# Mutating a nanobody against an ATP synthase delta/epsilon domain

The starting design was a nanobody modelled with its three CDR loops against a face made largely of strands. Its target was a Eubacteriales protein containing the N-terminal domain of the ATP synthase F1 delta/epsilon subunit. All structures and binding outcomes here were computed, and none was measured.

Target: MNRFTLSVLAANHPLYVGECLSLVVPTPQGRYGILAHHSNMLAAVVPGRLEFTLPDGSKRTAVVSKGIIKIESNEVLLLVDAVEASETQETLQ

Starting nanobody: QVQLVESGGGLVQAEGSLRLSCLVSGDIDSLYVLGWYRQAPGKQREFVARIVSTGLTDYADSVRGRFTISKDNSKKTLYLQMGSLQPEDTAVYYCRLFTLDTYWGQGTQVTVSS

Folding the sequences together gives this model.
Amino acid sequence: MNRFTLSVLAANHPLYVGECLSLVVPTPQGRYGILAHHSNMLAAVVPGRLEFTLPDGSKRTAVVSKGIIKIESNEVLLLVDAVEASETQETLQ
Amino acid sequence: QVQLVESGGGLVQAEGSLRLSCLVSGDIDSLYVLGWYRQAPGKQREFVARIVSTGLTDYADSVRGRFTISKDNSKKTLYLQMGSLQPEDTAVYYCRLFTLDTYWGQGTQVTVSS
């Protein structure tokens, strides 16, 4: 399974740093999906729900404020002003 | 004008230990990822370890349990404590600051002899 590194940073709440299988972020153009080996990108994140899938298949979700997503060399940095709520949900396939 | 300066590299025998330092100068964002990468001759640069601004860490599988990343905010210094070193750990080690901009240090050579 192809993987990328995800760092989710916010000043007010616990962050995530580690491997990730997929990430969906809210953007001005709608919900945007990211998989491993995505091209380099710098884009706005709008308030909304993000979700990401960990290597063990579990899913994490969070409601975030506005921020920025940066993708470089298979590493994803998600900087948001705040994380409003988060949860972990296991999804077995 | 952020600058990263690595130090602490050198020659060490297998199973030995070494501590690398990276001094971070300049104004940086409060949210960041600091990390260590390495590049052996003829190979691509590879991830070793990272620490986020709030202290969470992540390691490459090849070094997990042997290397420890840490930082001292008051000294603006990132550390890599390397233990149980093997010849395969021989590389130039680079400090990286990953924010909206990406900054690299000049690298420090680590050579592990058998």

Numbering is sequential along each chain, not an antibody scheme. CDR1 lay against target L9, A10 and L79, CDR2 covered target V17 and its neighbours, and CDR3 ran alongside target K70 and E72. Binder Y37, R50 and R96 converged on target E75. Each round mutated the baseline, the best nanobody up to that point.

## CDR3 and its neighbouring loops

Round 1 made T102->E in CDR3, where threonine hydrogen-bonded to target K70 and E72. The mutation was predicted to weaken binding. Glutamate kept no steady contact, binder F98 lost its packing on K70 and E72, and binder R50 lost its hydrogen bond to target T5. Repulsion from E72 may have been responsible.

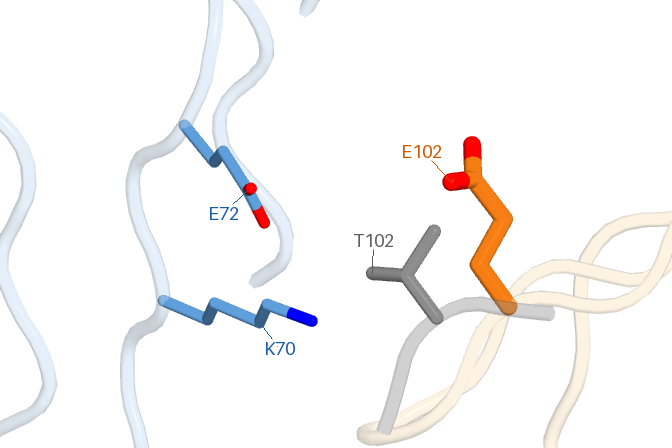
T102->E beside target K70 and E72, with the old side chain gray, the new one orange and target residues blue. The close-ups each come from a single predicted structure, whose polar contacts are dashed; only those that persist from model to model count as bonds in the text.

Round 2 combined L31->Y in CDR1 with R50->N and L56->R in CDR2. L31 had packed on target L9, A10 and L79, and L56 on target Y16 and V17. R50 had met target T5 and V17 and formed a salt bridge with E75. By the model, the variant was far less likely to bind. No reliable pose emerged, so the cost of removing the charge could not be separated from that of replacing the leucines.

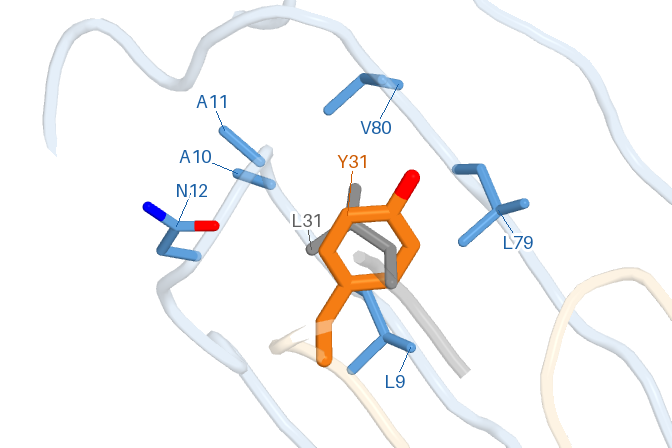
L31->Y near target L9, A10 and L79.

Round 3 paired L56->W with F98->Y, replacing the leucine on target Y16 and V17 and the CDR3 ring on target K70, E72, E75 and L77. The pair was predicted to be strongly deleterious. The model could not place the nanobody confidently; either enlarged side chain may have crowded the surface.

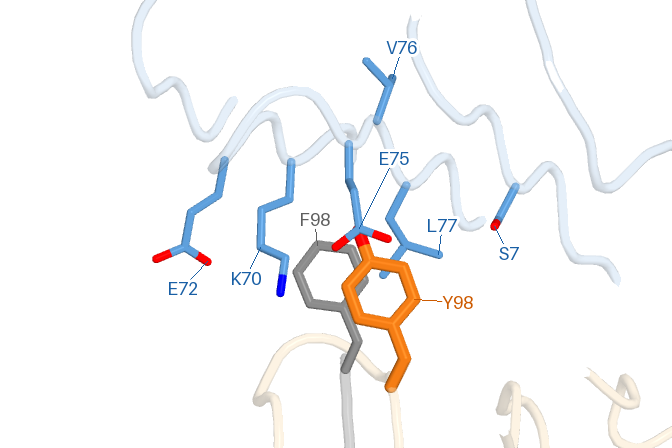
F98->Y among target K70, E72, E75 and L77.

Round 4 introduced L56->F, R96->N and L100->Y. Besides L56's packing, this involved R96's salt bridge to target E75 and L100, which packed on target I68 and L79 and hydrogen-bonded to K70 through its backbone. The result was far inferior by the score. Without a dependable pose, both the lost charge and the added bulk remained suspects.

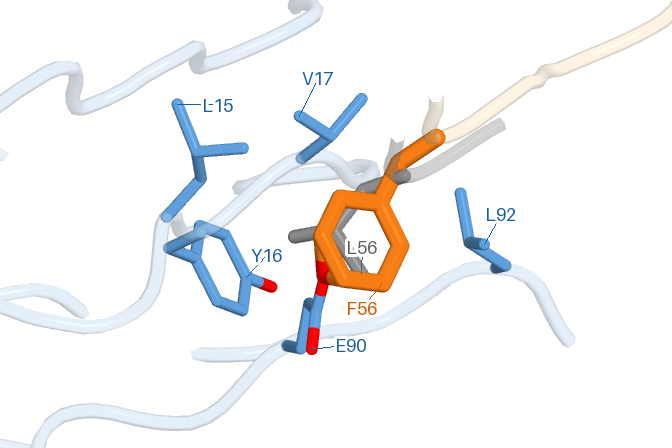
L56->F near target L15, Y16 and V17.

Round 5 made L100->F and D101->Y in CDR3, where the leucine sat on target I68 and L79 and the aspartate only grazed target K70. Predicted binding weakened. F100 kept I68 and the backbone bond to K70 but lost L79, while Y101 stayed peripheral. A flat ring may have fitted less well than branched leucine, although the mutations were not separated.

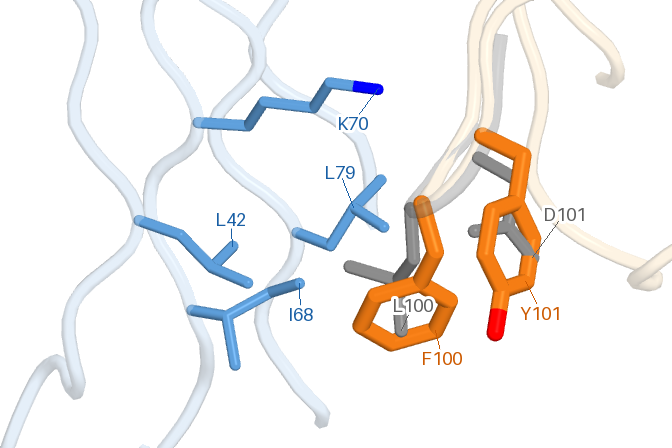
L100->F and D101->Y near target I68, K70 and L79.

Round 6 tested F98->H, changing the ring that spanned target K70, E72, E75 and L77. It was predicted to be deleterious. Histidine hydrogen-bonded to K70 but packed only on L77, and the bonds from binder R50 to target T5 and binder T102 to target E72 disappeared. A polar contact apparently could not replace broad nonpolar coverage.

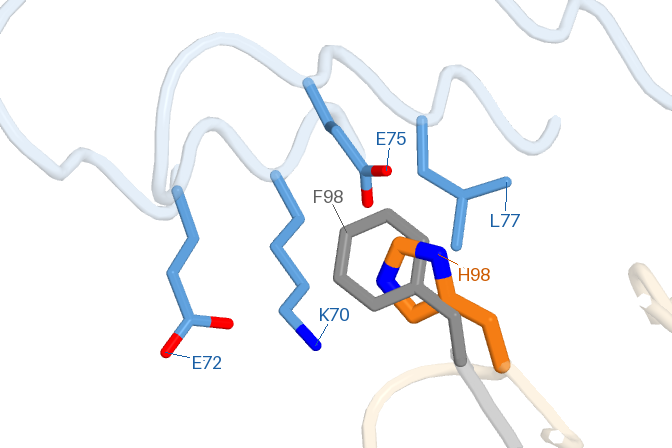
F98->H beside target K70, E72, E75 and L77.

## CDR1, CDR2 and the surface around target L9 and V17

Round 7 brought together L31->F, T57->I and T102->S. The leucine had packed on target L9, A10 and L79, T57 in CDR2 had brushed target V17, and T102 had bonded to target K70 and E72. The model judged binding much less likely. It found no convincing pose, leaving the cause unresolved.

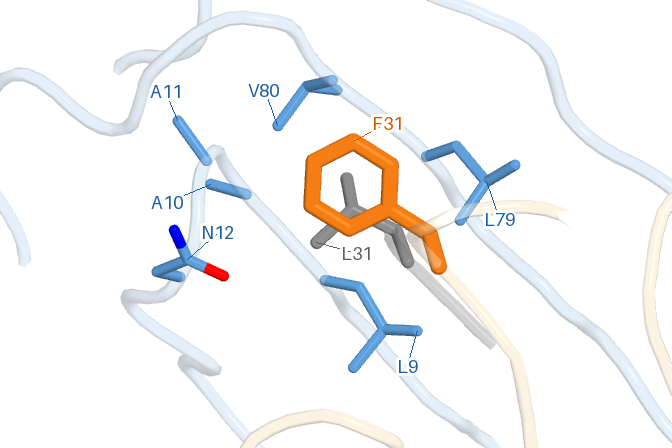
L31->F near target L9, A10 and L79.

Round 8 applied L31->I, F98->I and D101->I, altering the packing around target L9 and L77 and the glancing contact with target K70. This set was far inferior by the score. The pose was too uncertain to interpret, though isoleucine branches closer to the backbone than leucine and covers less than phenylalanine.

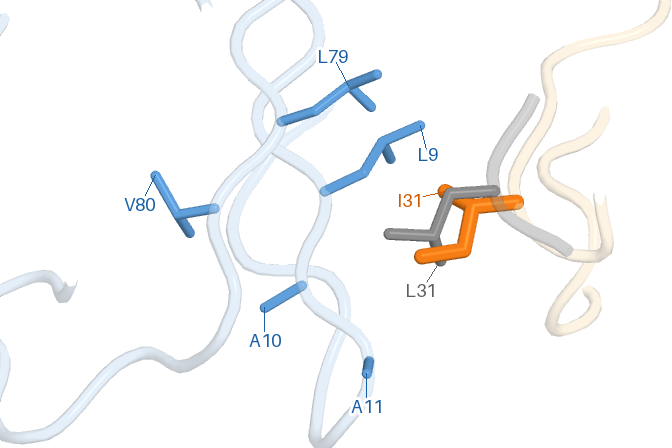
L31->I near target L9, A10 and L79.

Round 9 combined L56->F, at the leucine on target Y16 and V17, with D101->E at the fringe of target K70. The combination was predicted to weaken binding. F56 held V17 but exchanged Y16 for target P14, and binder R50 lost its packing on V17. E101 remained marginal, so a shift in CDR2 seemed the likelier cause.

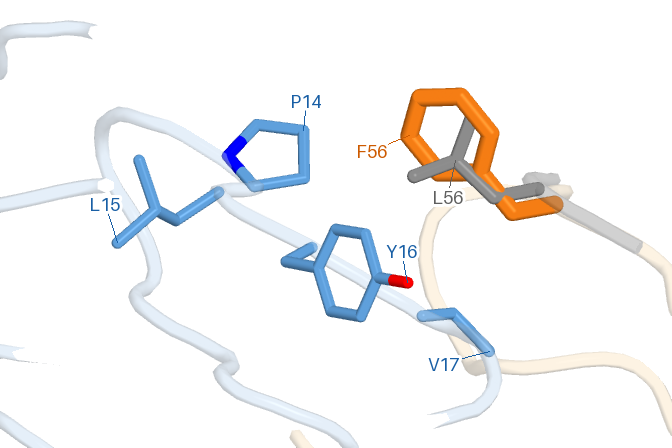
L56->F beside target P14, Y16 and V17.

Round 10 made V33->Y in CDR1, where valine lightly touched target S7, L9 and L77. On its own, it was predicted to weaken binding greatly. No trustworthy pose remained, suggesting that the space above these strands was too shallow for tyrosine.

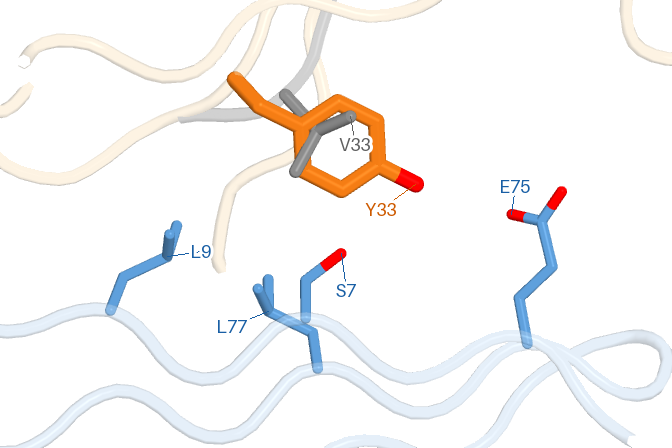
V33->Y facing target S7, L9 and L77.

Round 11 paired V52->T and T54->S in CDR2. The valine had packed on target L9 and V17, while T54 had no stable contact. The pair was predicted to be beneficial and entered the baseline. T52, similar in shape to valine, kept its partners, and S54 now packed on target P14. The smaller serine may have let the loop settle closer, but neither mutation was tested alone.

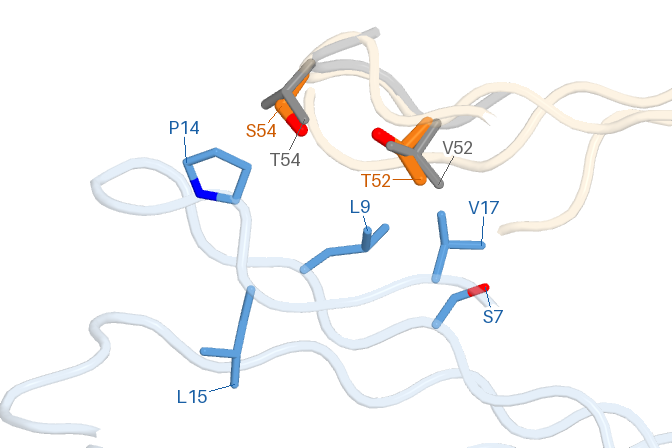
V52->T and T54->S near target L9, P14 and V17.

## The charged patch and the rim

Round 12 made R96->K in CDR3, at a salt bridge to target E75. Lysine was predicted to strengthen binding and was carried forward. The bridge persisted, and framework residue Y37 added packing on E75 to its hydrogen bond. The slimmer cation probably left more room around the glutamate.

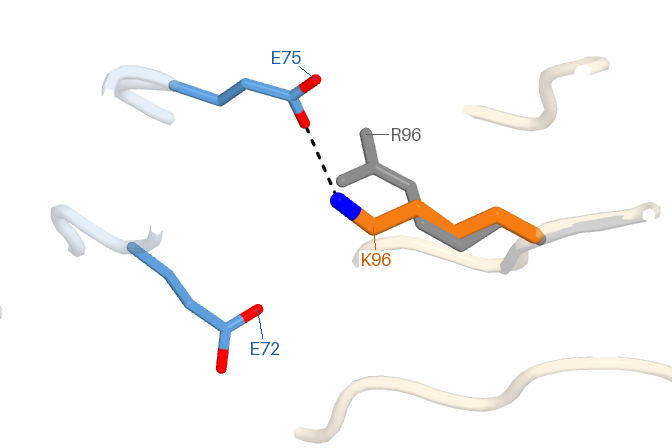
R96->K near target E72 and E75.

Round 13 tried T57->F, where threonine skimmed target V17. The mutation was predicted to be neutral and was not kept. The ring made equally little contact, probably because it pointed away from the target.

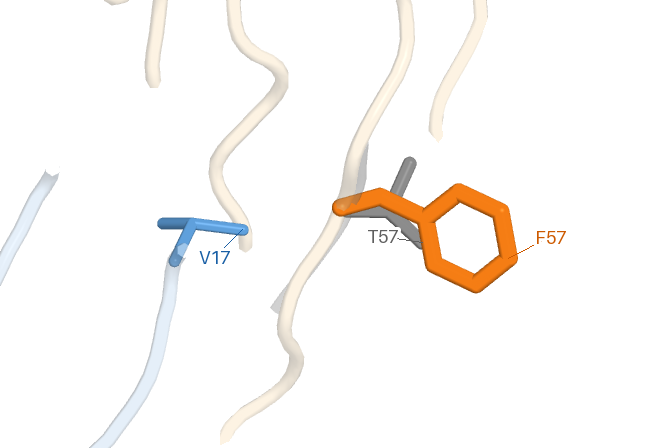
T57->F near target V17.

Round 14 tested L56->Y; the leucine by then packed on target P14, Y16 and V17. Tyrosine was inferior by the score. It lost Y16, as phenylalanine had, and binder D58 lost its packing on target G18. Aromatic rings seemed to fit this surface less well than leucine.

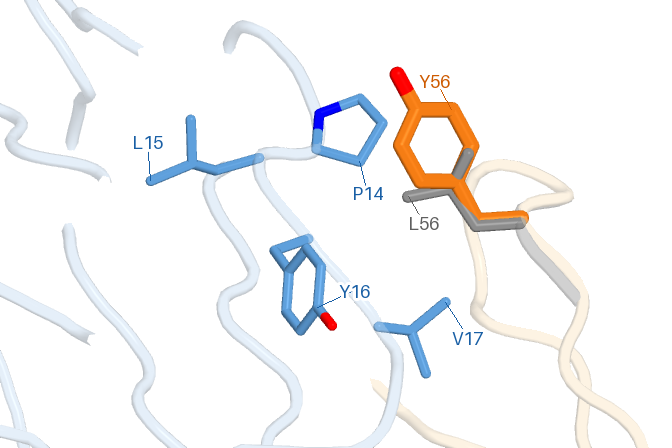
L56->Y beside target P14, Y16 and V17.

Round 15 introduced G55->D at a CDR2 position without a lasting target contact. Predicted binding was about unchanged, and the baseline stood. Aspartate likewise found no partner, presumably facing solvent.

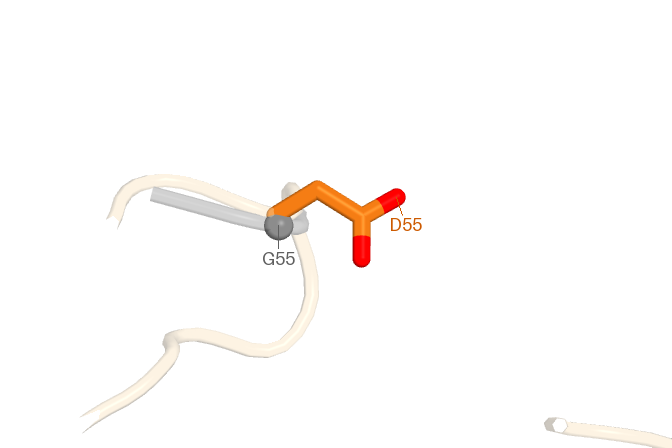
G55->D, with no target residue close enough to be drawn.

Round 16 made T102->I, replacing the threonine that bonded to target K70 and E72 and packed on E72. By the model, this variant was less likely to bind. Isoleucine packed on both residues but offered no hydroxyl, and binder T99 lost its backbone bond to K70. Together with round 1, this suggested a preference for a small, uncharged hydrogen-bonding group.

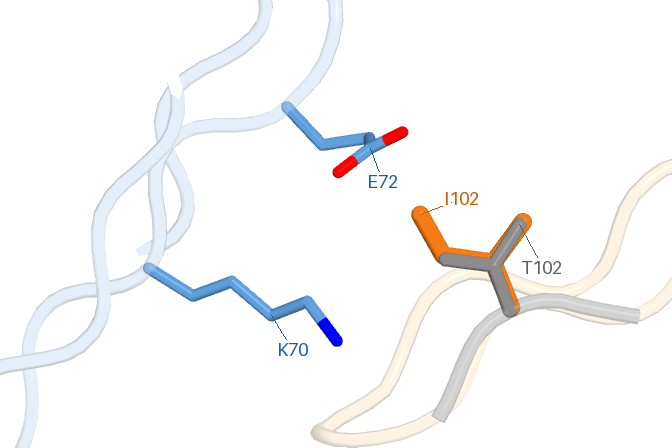
T102->I beside target K70 and E72.

Round 17 examined T57->I at the edge of target V17. The score rated it about equal to the baseline, which was retained. Contact stayed slight, so this mutation was unlikely to have caused the loss in round 7.

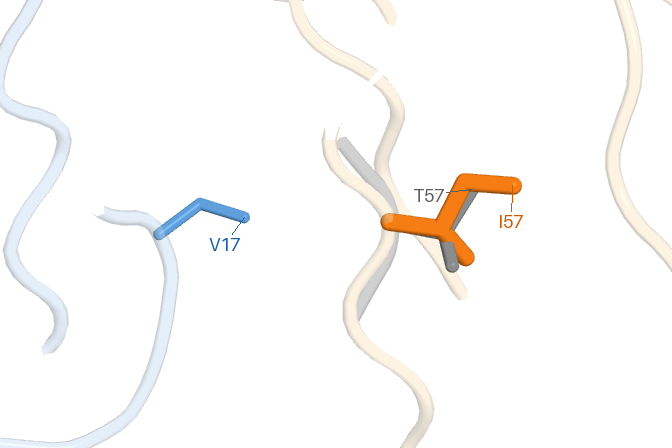
T57->I near target V17.

Round 18 combined D29->P, T57->F and T99->S. D29 in CDR1 had no steady contact, T57 grazed target V17, and T99 in CDR3 bonded to target K70 through its backbone. The variant was superior by the score and became the baseline. Contacts at these positions were unchanged and did not explain the gain. Since T57->F alone had been neutral, proline stiffening CDR1 or serine easing CDR3 were plausible but untested explanations.

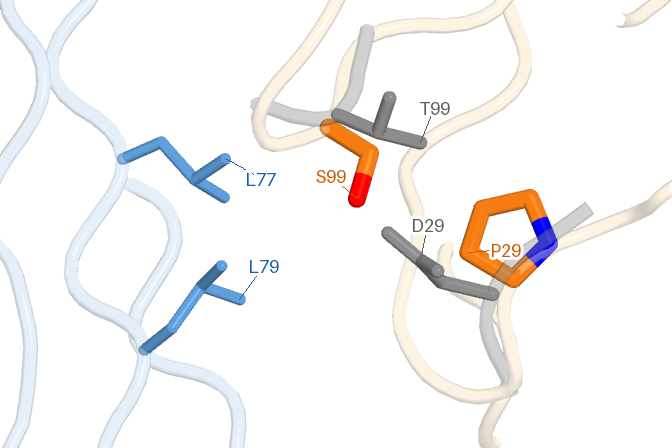
T99->S and D29->P, with target L77 and L79.

## What the target wants from a binder

The best design carried D29->P, V52->T, T54->S, T57->F, R96->K and T99->S. It had a confidently modelled interface and was far superior to the start by the score.

Final nanobody: QVQLVESGGGLVQAEGSLRLSCLVSGDIPSLYVLGWYRQAPGKQREFVARITSSGLFDYADSVRGRFTISKDNSKKTLYLQMGSLQPEDTAVYYCKLFSLDTYWGQGTQVTVSS

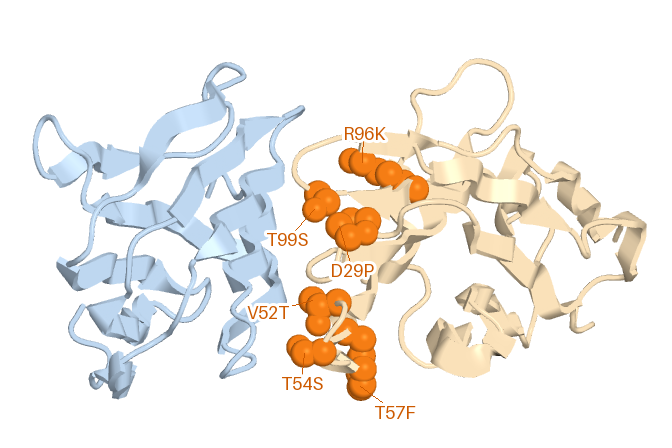
The final complex, with the target pale blue, the binder pale orange and side chains that differ from the start as orange spheres.

The predictions favored compact packing over the target's nonpolar surface: binder L31 on target L9, A10 and L79, binder L56 along target P14 to V17, and binder L100 on target I68 and L79. The evidence for leucine was clearest at 56, as 31 and 100 changed only in combinations. Binder position 98 suited phenylalanine, and the small pair T52 and S54 suited target L9, V17 and P14.

For the polar contacts, the favored design surrounded target E75 with binder Y37, R50 and K96, lysine being preferred to arginine at 96. It held target K70 through the backbone of binder 99 and 100, and bridged K70 and E72 with the hydroxyl of binder T102.

Binder positions 55 and 57 tolerated the mutations tried. The predictions argued against bulk at 33, aromatics at 56, histidine at 98, and an acidic or purely nonpolar side chain at 102.